Client: The target is MlaB from Shewanella, the anti-anti-sigma factor of an ABC-type phospholipid uptake system.

Target sequence: MVEFVQQGNICHLKGRLSQDQVIALWPQRQSLLSQDTQILSLSELEYSDSAGVAFLLALVRQHATPLQLCSASAQLKKLIDLYDLQSFFSEEAN

Starting nanobody sequence: ELQLVESGGGLVQAGGSLTVSCAASGFPISTLSVGWSRQAPGKERELVAMIERDGSIKYADTVEGRFTISRDNAKNTLYLQMNSLKPEDTAMYYCLALRTLEEPLFVKRRFYWGQGTQVTVSG

This is the structural model for those sequences.
């Protein structure tokens, strides 16, 4: 299950983002985030795999304005480090 | 919890017709955005048709004029009537729903989809 919780200019991503979720969400990728979103918070993303990380980067690339990926969990940080993707993610708290 | 179960898939000849169904349980679909997506082997999943919360209906260009989406709120069931079927329509067809909860300070969107029903168009 994956859930998007929009609060102001922050969107909180919750649940799992693995290959199955990425495949299912792909047709809606253009409409998952409002154009006003500036931060995608990952603090409640419980699990992701390499497909999930690639999907997050695709969202960053397609977003019309700069989008910050913030508050990755320890589990997600391990994946980011494993794939040398640290430059795309922020440790910025609030 | 909302659950979606597709049925009605099968083998059909090119030029034929088929209706697939999606039975919903656990929550009424009348208040949701509901629709169909499909995925052929080795291809990206694509959106086929949607009924939005406001009742407006949208189709993918590749199926417009041939496919009709409808729902029966009393039966909590979504339908896709497929006419003039082509071999290119061969795919696993997935029912999907978007549940939106709007609060003063946030908007929560949760996506649901079923396990799919196979449609195979031969000839």
């Amino acid at each position: 299950m994956v859930e998007f919780v929009q609060q102001g200019n922050i969107c909180h991503l919750k649940g799992r983002l693995s290959q199955d979720q990425v495949i299912a969400l792909w047709p809606q990728r253009q409409s998952l985030l409002s154009q006003d979103t500036q931060i995608l918070s990952l603090s409640e993303l419980e699990y992701s795999d390499s497909a999930g990380v690639a999907f997050l980067l695709a969202l960053v690339r397609q977003h019309a304005t700069p989008l910050q990926l913030c508050s990755a969990s320890a589990q997600l940080k391990k994946l980011i480090d494993l794939y040398d993707l640290q430059s795309f993610f922020s440790e910025e708290a609030n | 919890e909302l659950q979606l179960v597709e049925s009605g898939g099968g083998l059909v000849q090119a030029g034929g017709s088929l209706t697939v169904s999606c039975a919903a349980s656990g929550f009424p679909i009348s208040t949701l955005s509901v629709g169909w997506s499909r995925q052929a082997p080795g291809k990206e999943r694509e959106l086929v048709a949607m009924i939005e919360r406001d009742g407006s209906i949208k189709y993918a260009d590749t199926v417009e004029g041939r496919f009709t989406i409808s729902r029966d709120n009393a039966k909590n069931t979504l339908y896709l009537q497929m006419n003039s079927l082509k071999p290119e329509d061969t795919a696993m067809y997935y029912c999907l729903a978007l549940r939106t909860l709007e609060e003063p300070l946030f908007v929560k969107r949760r996506f649901y989809w079923g396990q799919g029903t196979q449609v195979t168009v031969s000839g």

Consultant: All structures and binding effects discussed here come from computation rather than measurement.

Client: The first trial is R109Y, numbering each chain sequentially. In the binder's CDR3 loop, Arg109 pairs backbones with target Phe4, hydrogen-bonds to the backbone of target Ser31 and Leu32, and rests against Leu32. What happens?

Consultant: The predicted effect is strongly negative, so the starting design remains the reference, the best so far, on which each change is made. No reliable binding arrangement emerges. Tyrosine probably cannot reproduce arginine's hydrogen bonds to that target loop.

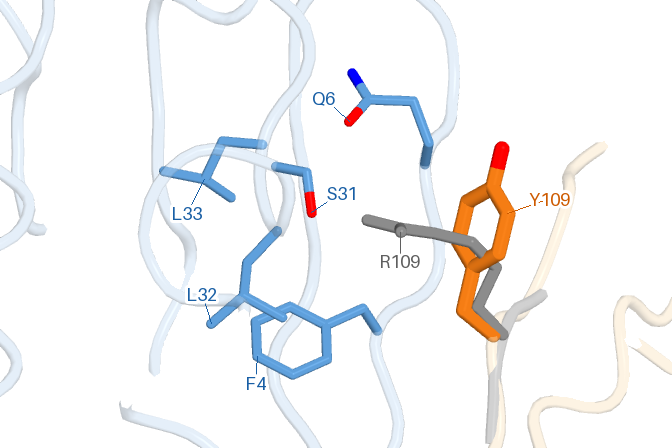
R109Y overlaid on the reference pose, with the old side chain gray, the new one orange, and target Phe4, Ser31 and Leu32 blue. Dashes in these pictures mark polar contacts in a single prediction; the text counts only contacts that most of the models share.

Client: What about R109I, replacing the same arginine?

Consultant: This also has a strongly negative predicted effect, and the binder cannot be placed with confidence. Isoleucine's short, nonpolar side chain donates no hydrogen bonds, which may be the problem.

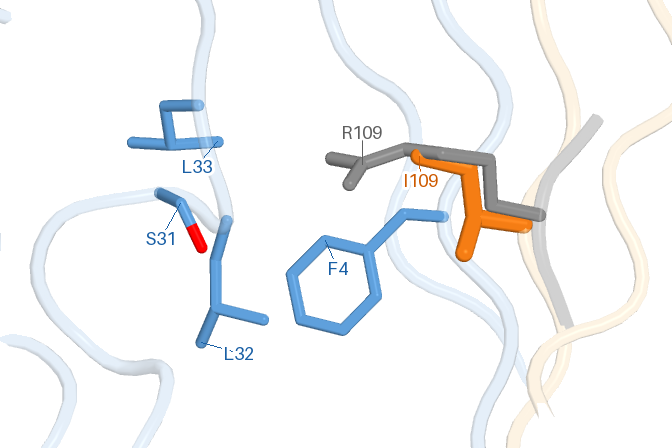
R109I overlaid on the reference pose, near target Phe4, Ser31 and Leu32.

Client: F106S changes a CDR3 phenylalanine lying against target Val5 and Gln7. How does it fare?

Consultant: The predicted effect is positive, and this variant becomes the reference. Ser106 touches Gln7 but no longer Val5. A small polar residue may suit this part of the target strand better than a bulky ring.

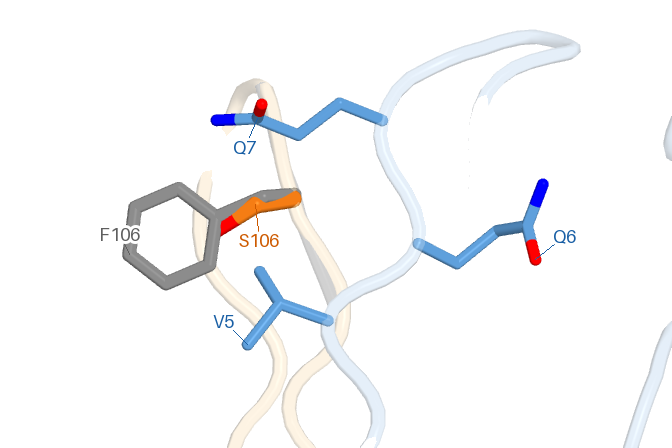
F106S beside target Val5, Gln6 and Gln7.

Client: And L96F? Leu96, at the base of CDR3, only grazes target Gln28.

Consultant: A large negative effect is predicted, with no dependable model of the complex, so leucine stays. So faint a contact explains little, though the ring may lack room.

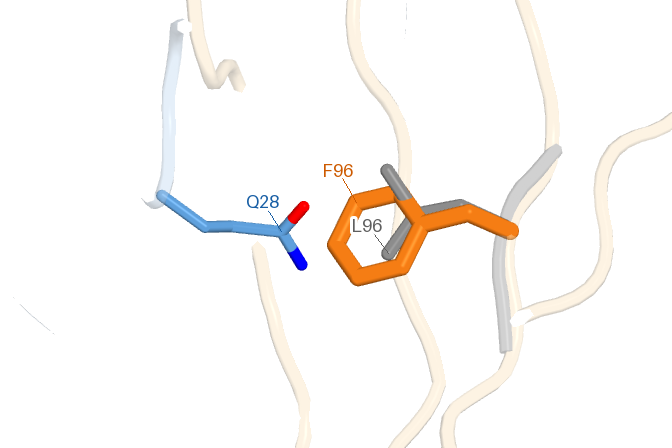
L96F superimposed on the reference pose, near target Gln28.

Client: V107E alters a CDR3 residue whose backbone hydrogen-bonds to that of target Gln6. What follows?

Consultant: The predicted effect is positive, and Glu107 joins Ser106 in the reference. The backbone bond persists, while binder Arg109 gains packing against target Phe4 and loses its bond to Ser31. Glutamate adds no contact of its own, so the cause is unclear.

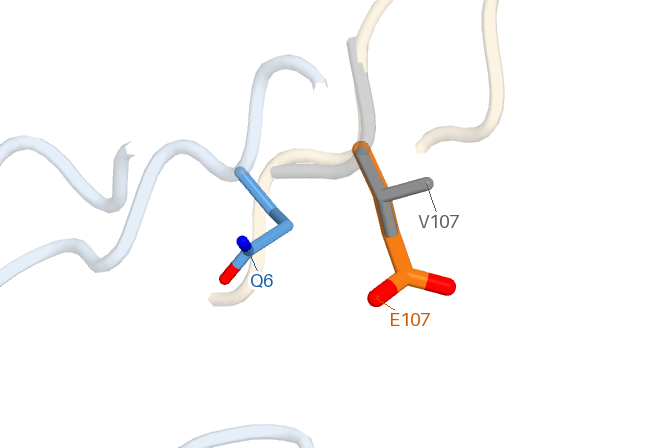
V107E next to target Gln6.

Client: How about R109L, with binder Arg109 now lying against target Phe4 and bonding to the backbones of Phe4 and Leu32?

Consultant: Its predicted effect is strongly negative, leaving no trustworthy pose, and arginine stays. Leucine offers hydrophobic bulk, but presumably that cannot replace a polar tip reaching the target's backbone.

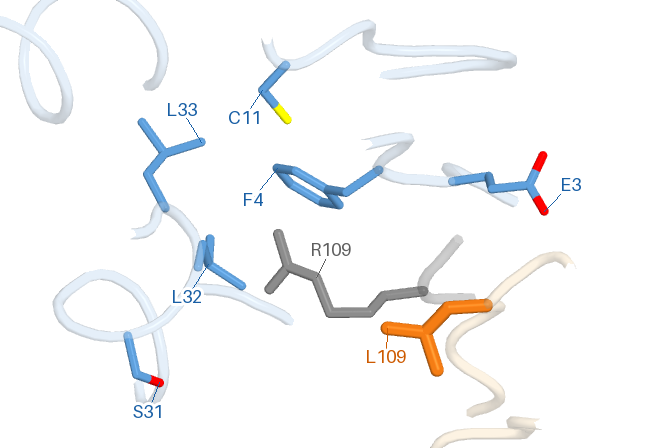
R109L overlaid on the reference pose, among target Phe4, Cys11 and Leu32.

Client: F111Y adds a hydroxyl to a CDR3 ring nestled among target Phe4, Leu25, Gln28 and Leu32. What does that do?

Consultant: It has a positive predicted effect, and the reference takes on Tyr111. The ring keeps those neighbours, its backbone now bonds to that of target Val2, and binder Trp113 gains contact with target Leu25. Since the new bond does not involve the hydroxyl, tyrosine may help by subtly reseating the loop.

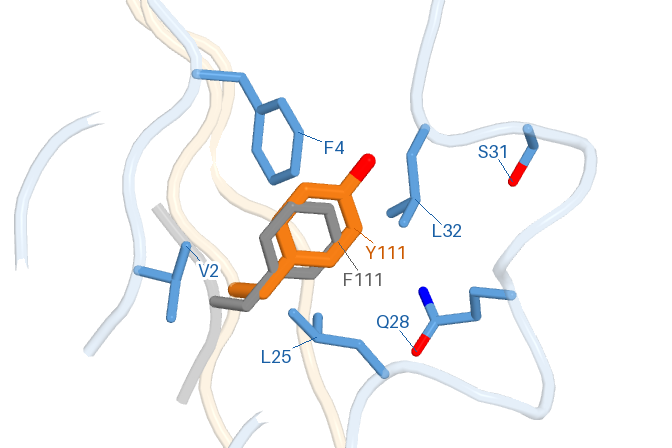
F111Y with target Val2, Phe4, Leu25, Gln28 and Leu32.

Client: What does R109W do, replacing the arginine that links target Phe4 and Leu32?

Consultant: The effect is predicted to be strongly negative, and the reference stands. No convincing complex forms in the model. Tryptophan can donate a hydrogen bond, but its rigid rings probably cannot follow arginine's path.

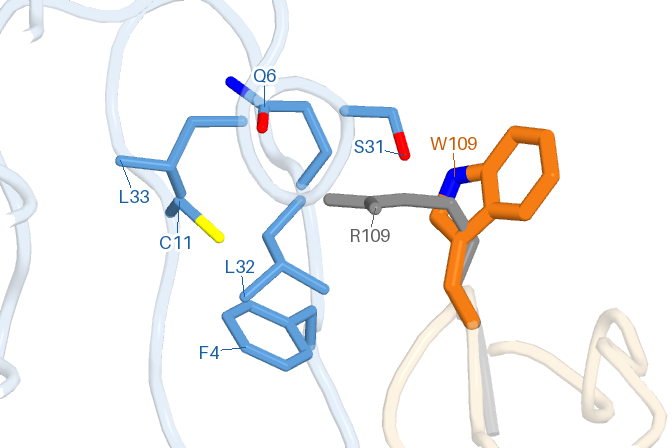
R109W superimposed on the reference pose, near target Phe4, Gln6 and Leu32.

Client: Y112N changes the CDR3 tyrosine that leans on target Met1. What is the result?

Consultant: A strongly negative predicted effect, with the binder's placement uncertain, so Tyr112 is kept. Asparagine may be too small to cover the methionine or support the binder's own loop.

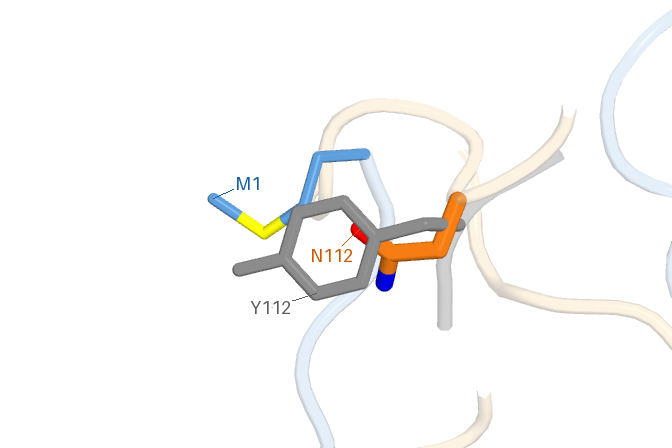
Y112N overlaid on the reference pose, beside target Met1.

Client: And R109F, at the binder's contact with target Phe4 and the Leu32 backbone?

Consultant: Here too the predicted effect is strongly negative, without a credible pose, and Arg109 remains. Aromatic and aliphatic replacements fare alike, suggesting that the site depends on arginine's reach, charge and hydrogen bonding.

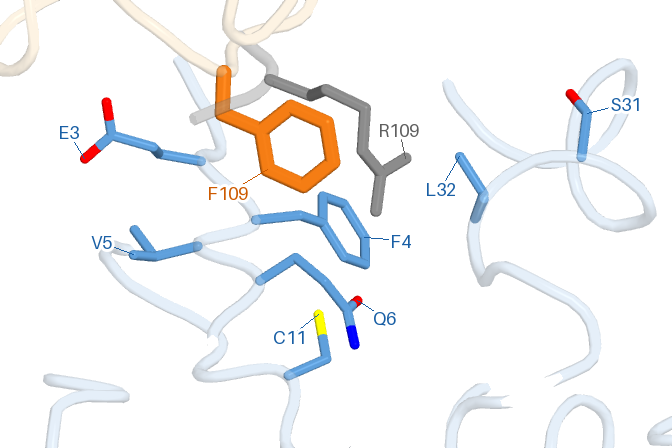
R109F laid over the reference pose, near target Phe4, Ser31 and Leu32.

Client: S106H replaces the binder serine that touches target Gln7. How does it compare?

Consultant: The predicted effect is negative, so serine stays. His106 contacts target Val5 as well as Gln7, while binder Tyr111 loses its backbone bond to target Val2. As with the original phenylalanine, a ring may sit awkwardly here.

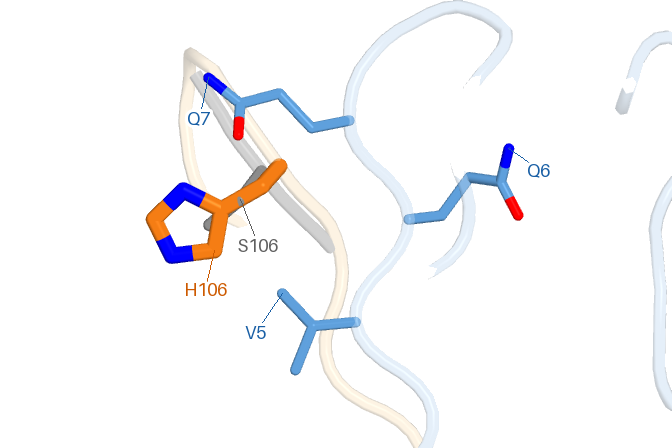
S106H alongside target Val5, Gln6 and Gln7.

Client: What about Y111L? Binder Tyr111 bonds to target Val2 and sits among Phe4, Leu25, Gln28 and Leu32.

Consultant: The prediction is a large negative effect, and tyrosine is retained. The pose is too uncertain to assign contacts. Leucine is hydrophobic, but this largely nonpolar patch seems to need a broad aromatic ring.

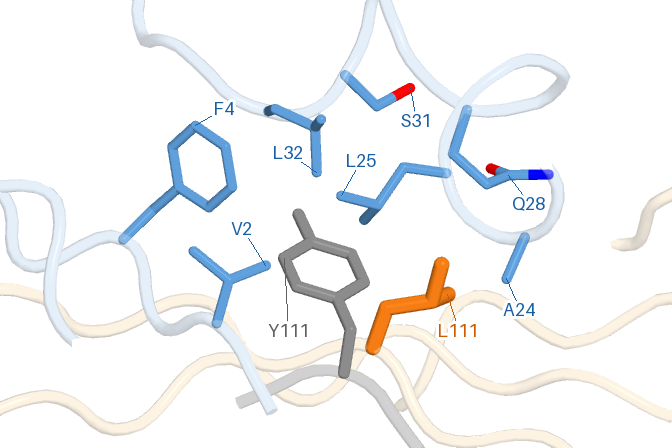
Y111L with target Val2, Phe4, Leu25 and Leu32.

Client: Y112R puts a charged chain in place of the binder ring on target Met1. What happens?

Consultant: The predicted effect is strongly negative, with no well-defined complex, and the reference is unchanged. Neither asparagine nor the longer arginine substitutes, so the ring itself probably matters.

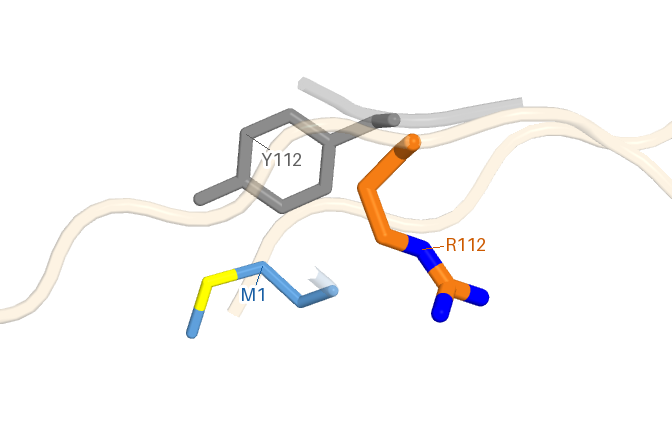
Y112R superimposed on the reference pose, beside target Met1.

Client: And E107W, where the binder's glutamate pairs backbones with target Gln6?

Consultant: That trial has a strongly negative predicted effect and yields no reliable pose, so Glu107 stays. Valine and glutamate both allow the backbone pairing, whereas tryptophan's bulk may disturb it.

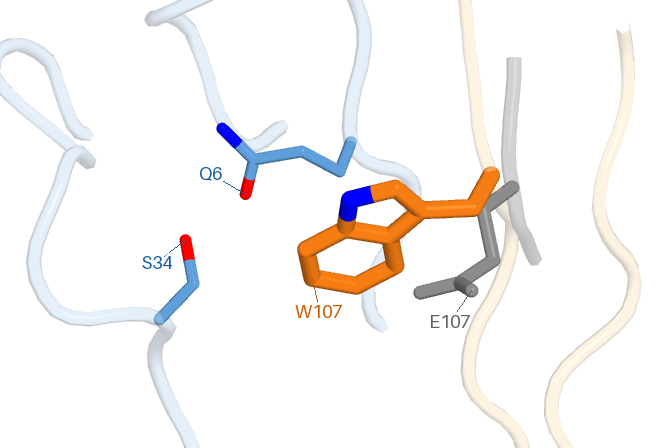
E107W with target Gln6 and Ser34.

Client: S106R lengthens the binder side chain resting on target Gln7. Does it matter?

Consultant: The predicted effect is roughly neutral, and the reference keeps serine. Arg106 reaches both Val5 and Gln7 on the target, so touching Val5 is apparently not harmful in itself. A flexible chain may fit more easily than phenylalanine or histidine.

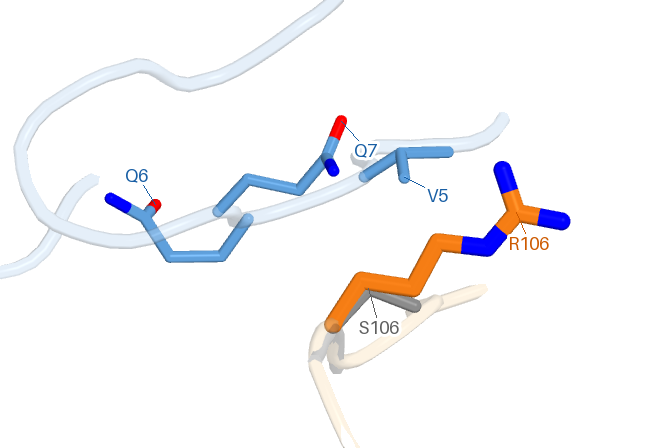
S106R beside target Val5, Gln6 and Gln7.

Client: What of R110N? In CDR3, Arg110 lies against target Met1 and Glu3 and forms a salt bridge with the latter.

Consultant: Essentially no effect is predicted, and Arg110 stays. Asn110 touches Glu3 and hydrogen-bonds to it, perhaps making up for the salt bridge. Binder Tyr111 loses its bond to target Val2, and binder Trp113 its contact with target Leu25, so neither interaction seems decisive.

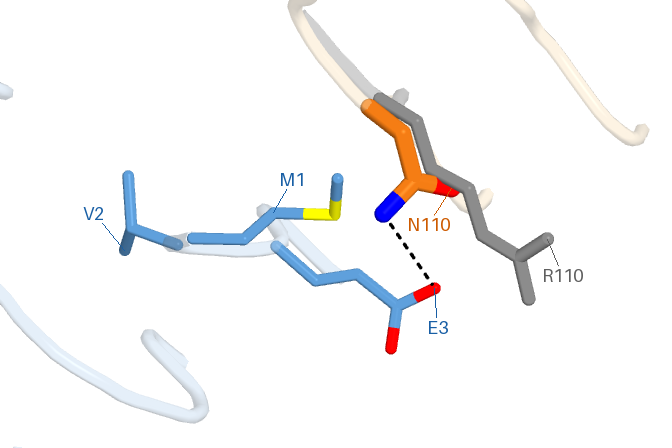
R110N near target Met1, Val2 and Glu3.

Client: Which design comes out best overall?

Consultant: The one carrying F106S+V107E+F111Y. Relative to the start, the predicted effect is strongly positive, although confidence in the modelled interface is only moderate.

Its sequence: ELQLVESGGGLVQAGGSLTVSCAASGFPISTLSVGWSRQAPGKERELVAMIERDGSIKYADTVEGRFTISRDNAKNTLYLQMNSLKPEDTAMYYCLALRTLEEPLSEKRRYYWGQGTQVTVSG

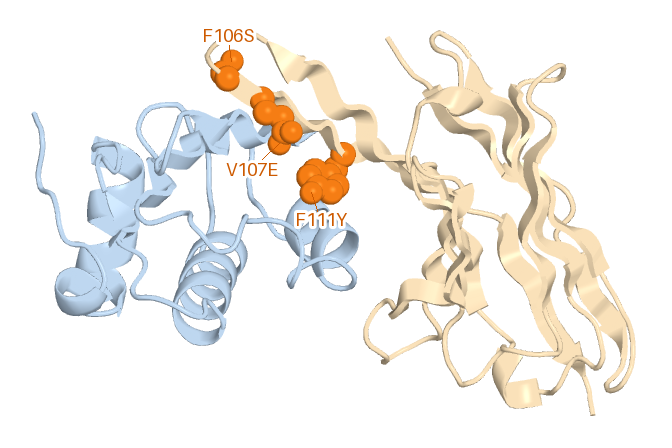
The whole final complex, with the target pale blue, the binder pale orange, and the F106S+V107E+F111Y side chains as orange spheres.

Client: So what does this target want from a binder?

Consultant: The predictions favor a CDR3 running along the target's N-terminal strand, with binder positions 107, 109 and 111 pairing backbones with target Gln6, Phe4 and Val2. They favor arginine at 109 to reach the target's Leu32 backbone, an aromatic ring at 111, preferably tyrosine, against target Phe4, Leu25 and Leu32, and tyrosine at 112 over target Met1.

Glutamate is preferred at binder position 107, serine or arginine serves at 106, and either arginine or asparagine at 110 can engage target Glu3. Binder framework residues Glu44, Arg45, Leu47 and Trp113 contact the target stretch from Gln21 to Pro27, though no trial tests them.

The predictions argue against replacing binder Arg109, removing the rings at 111 or 112, and placing rings at 96, 106 or 107.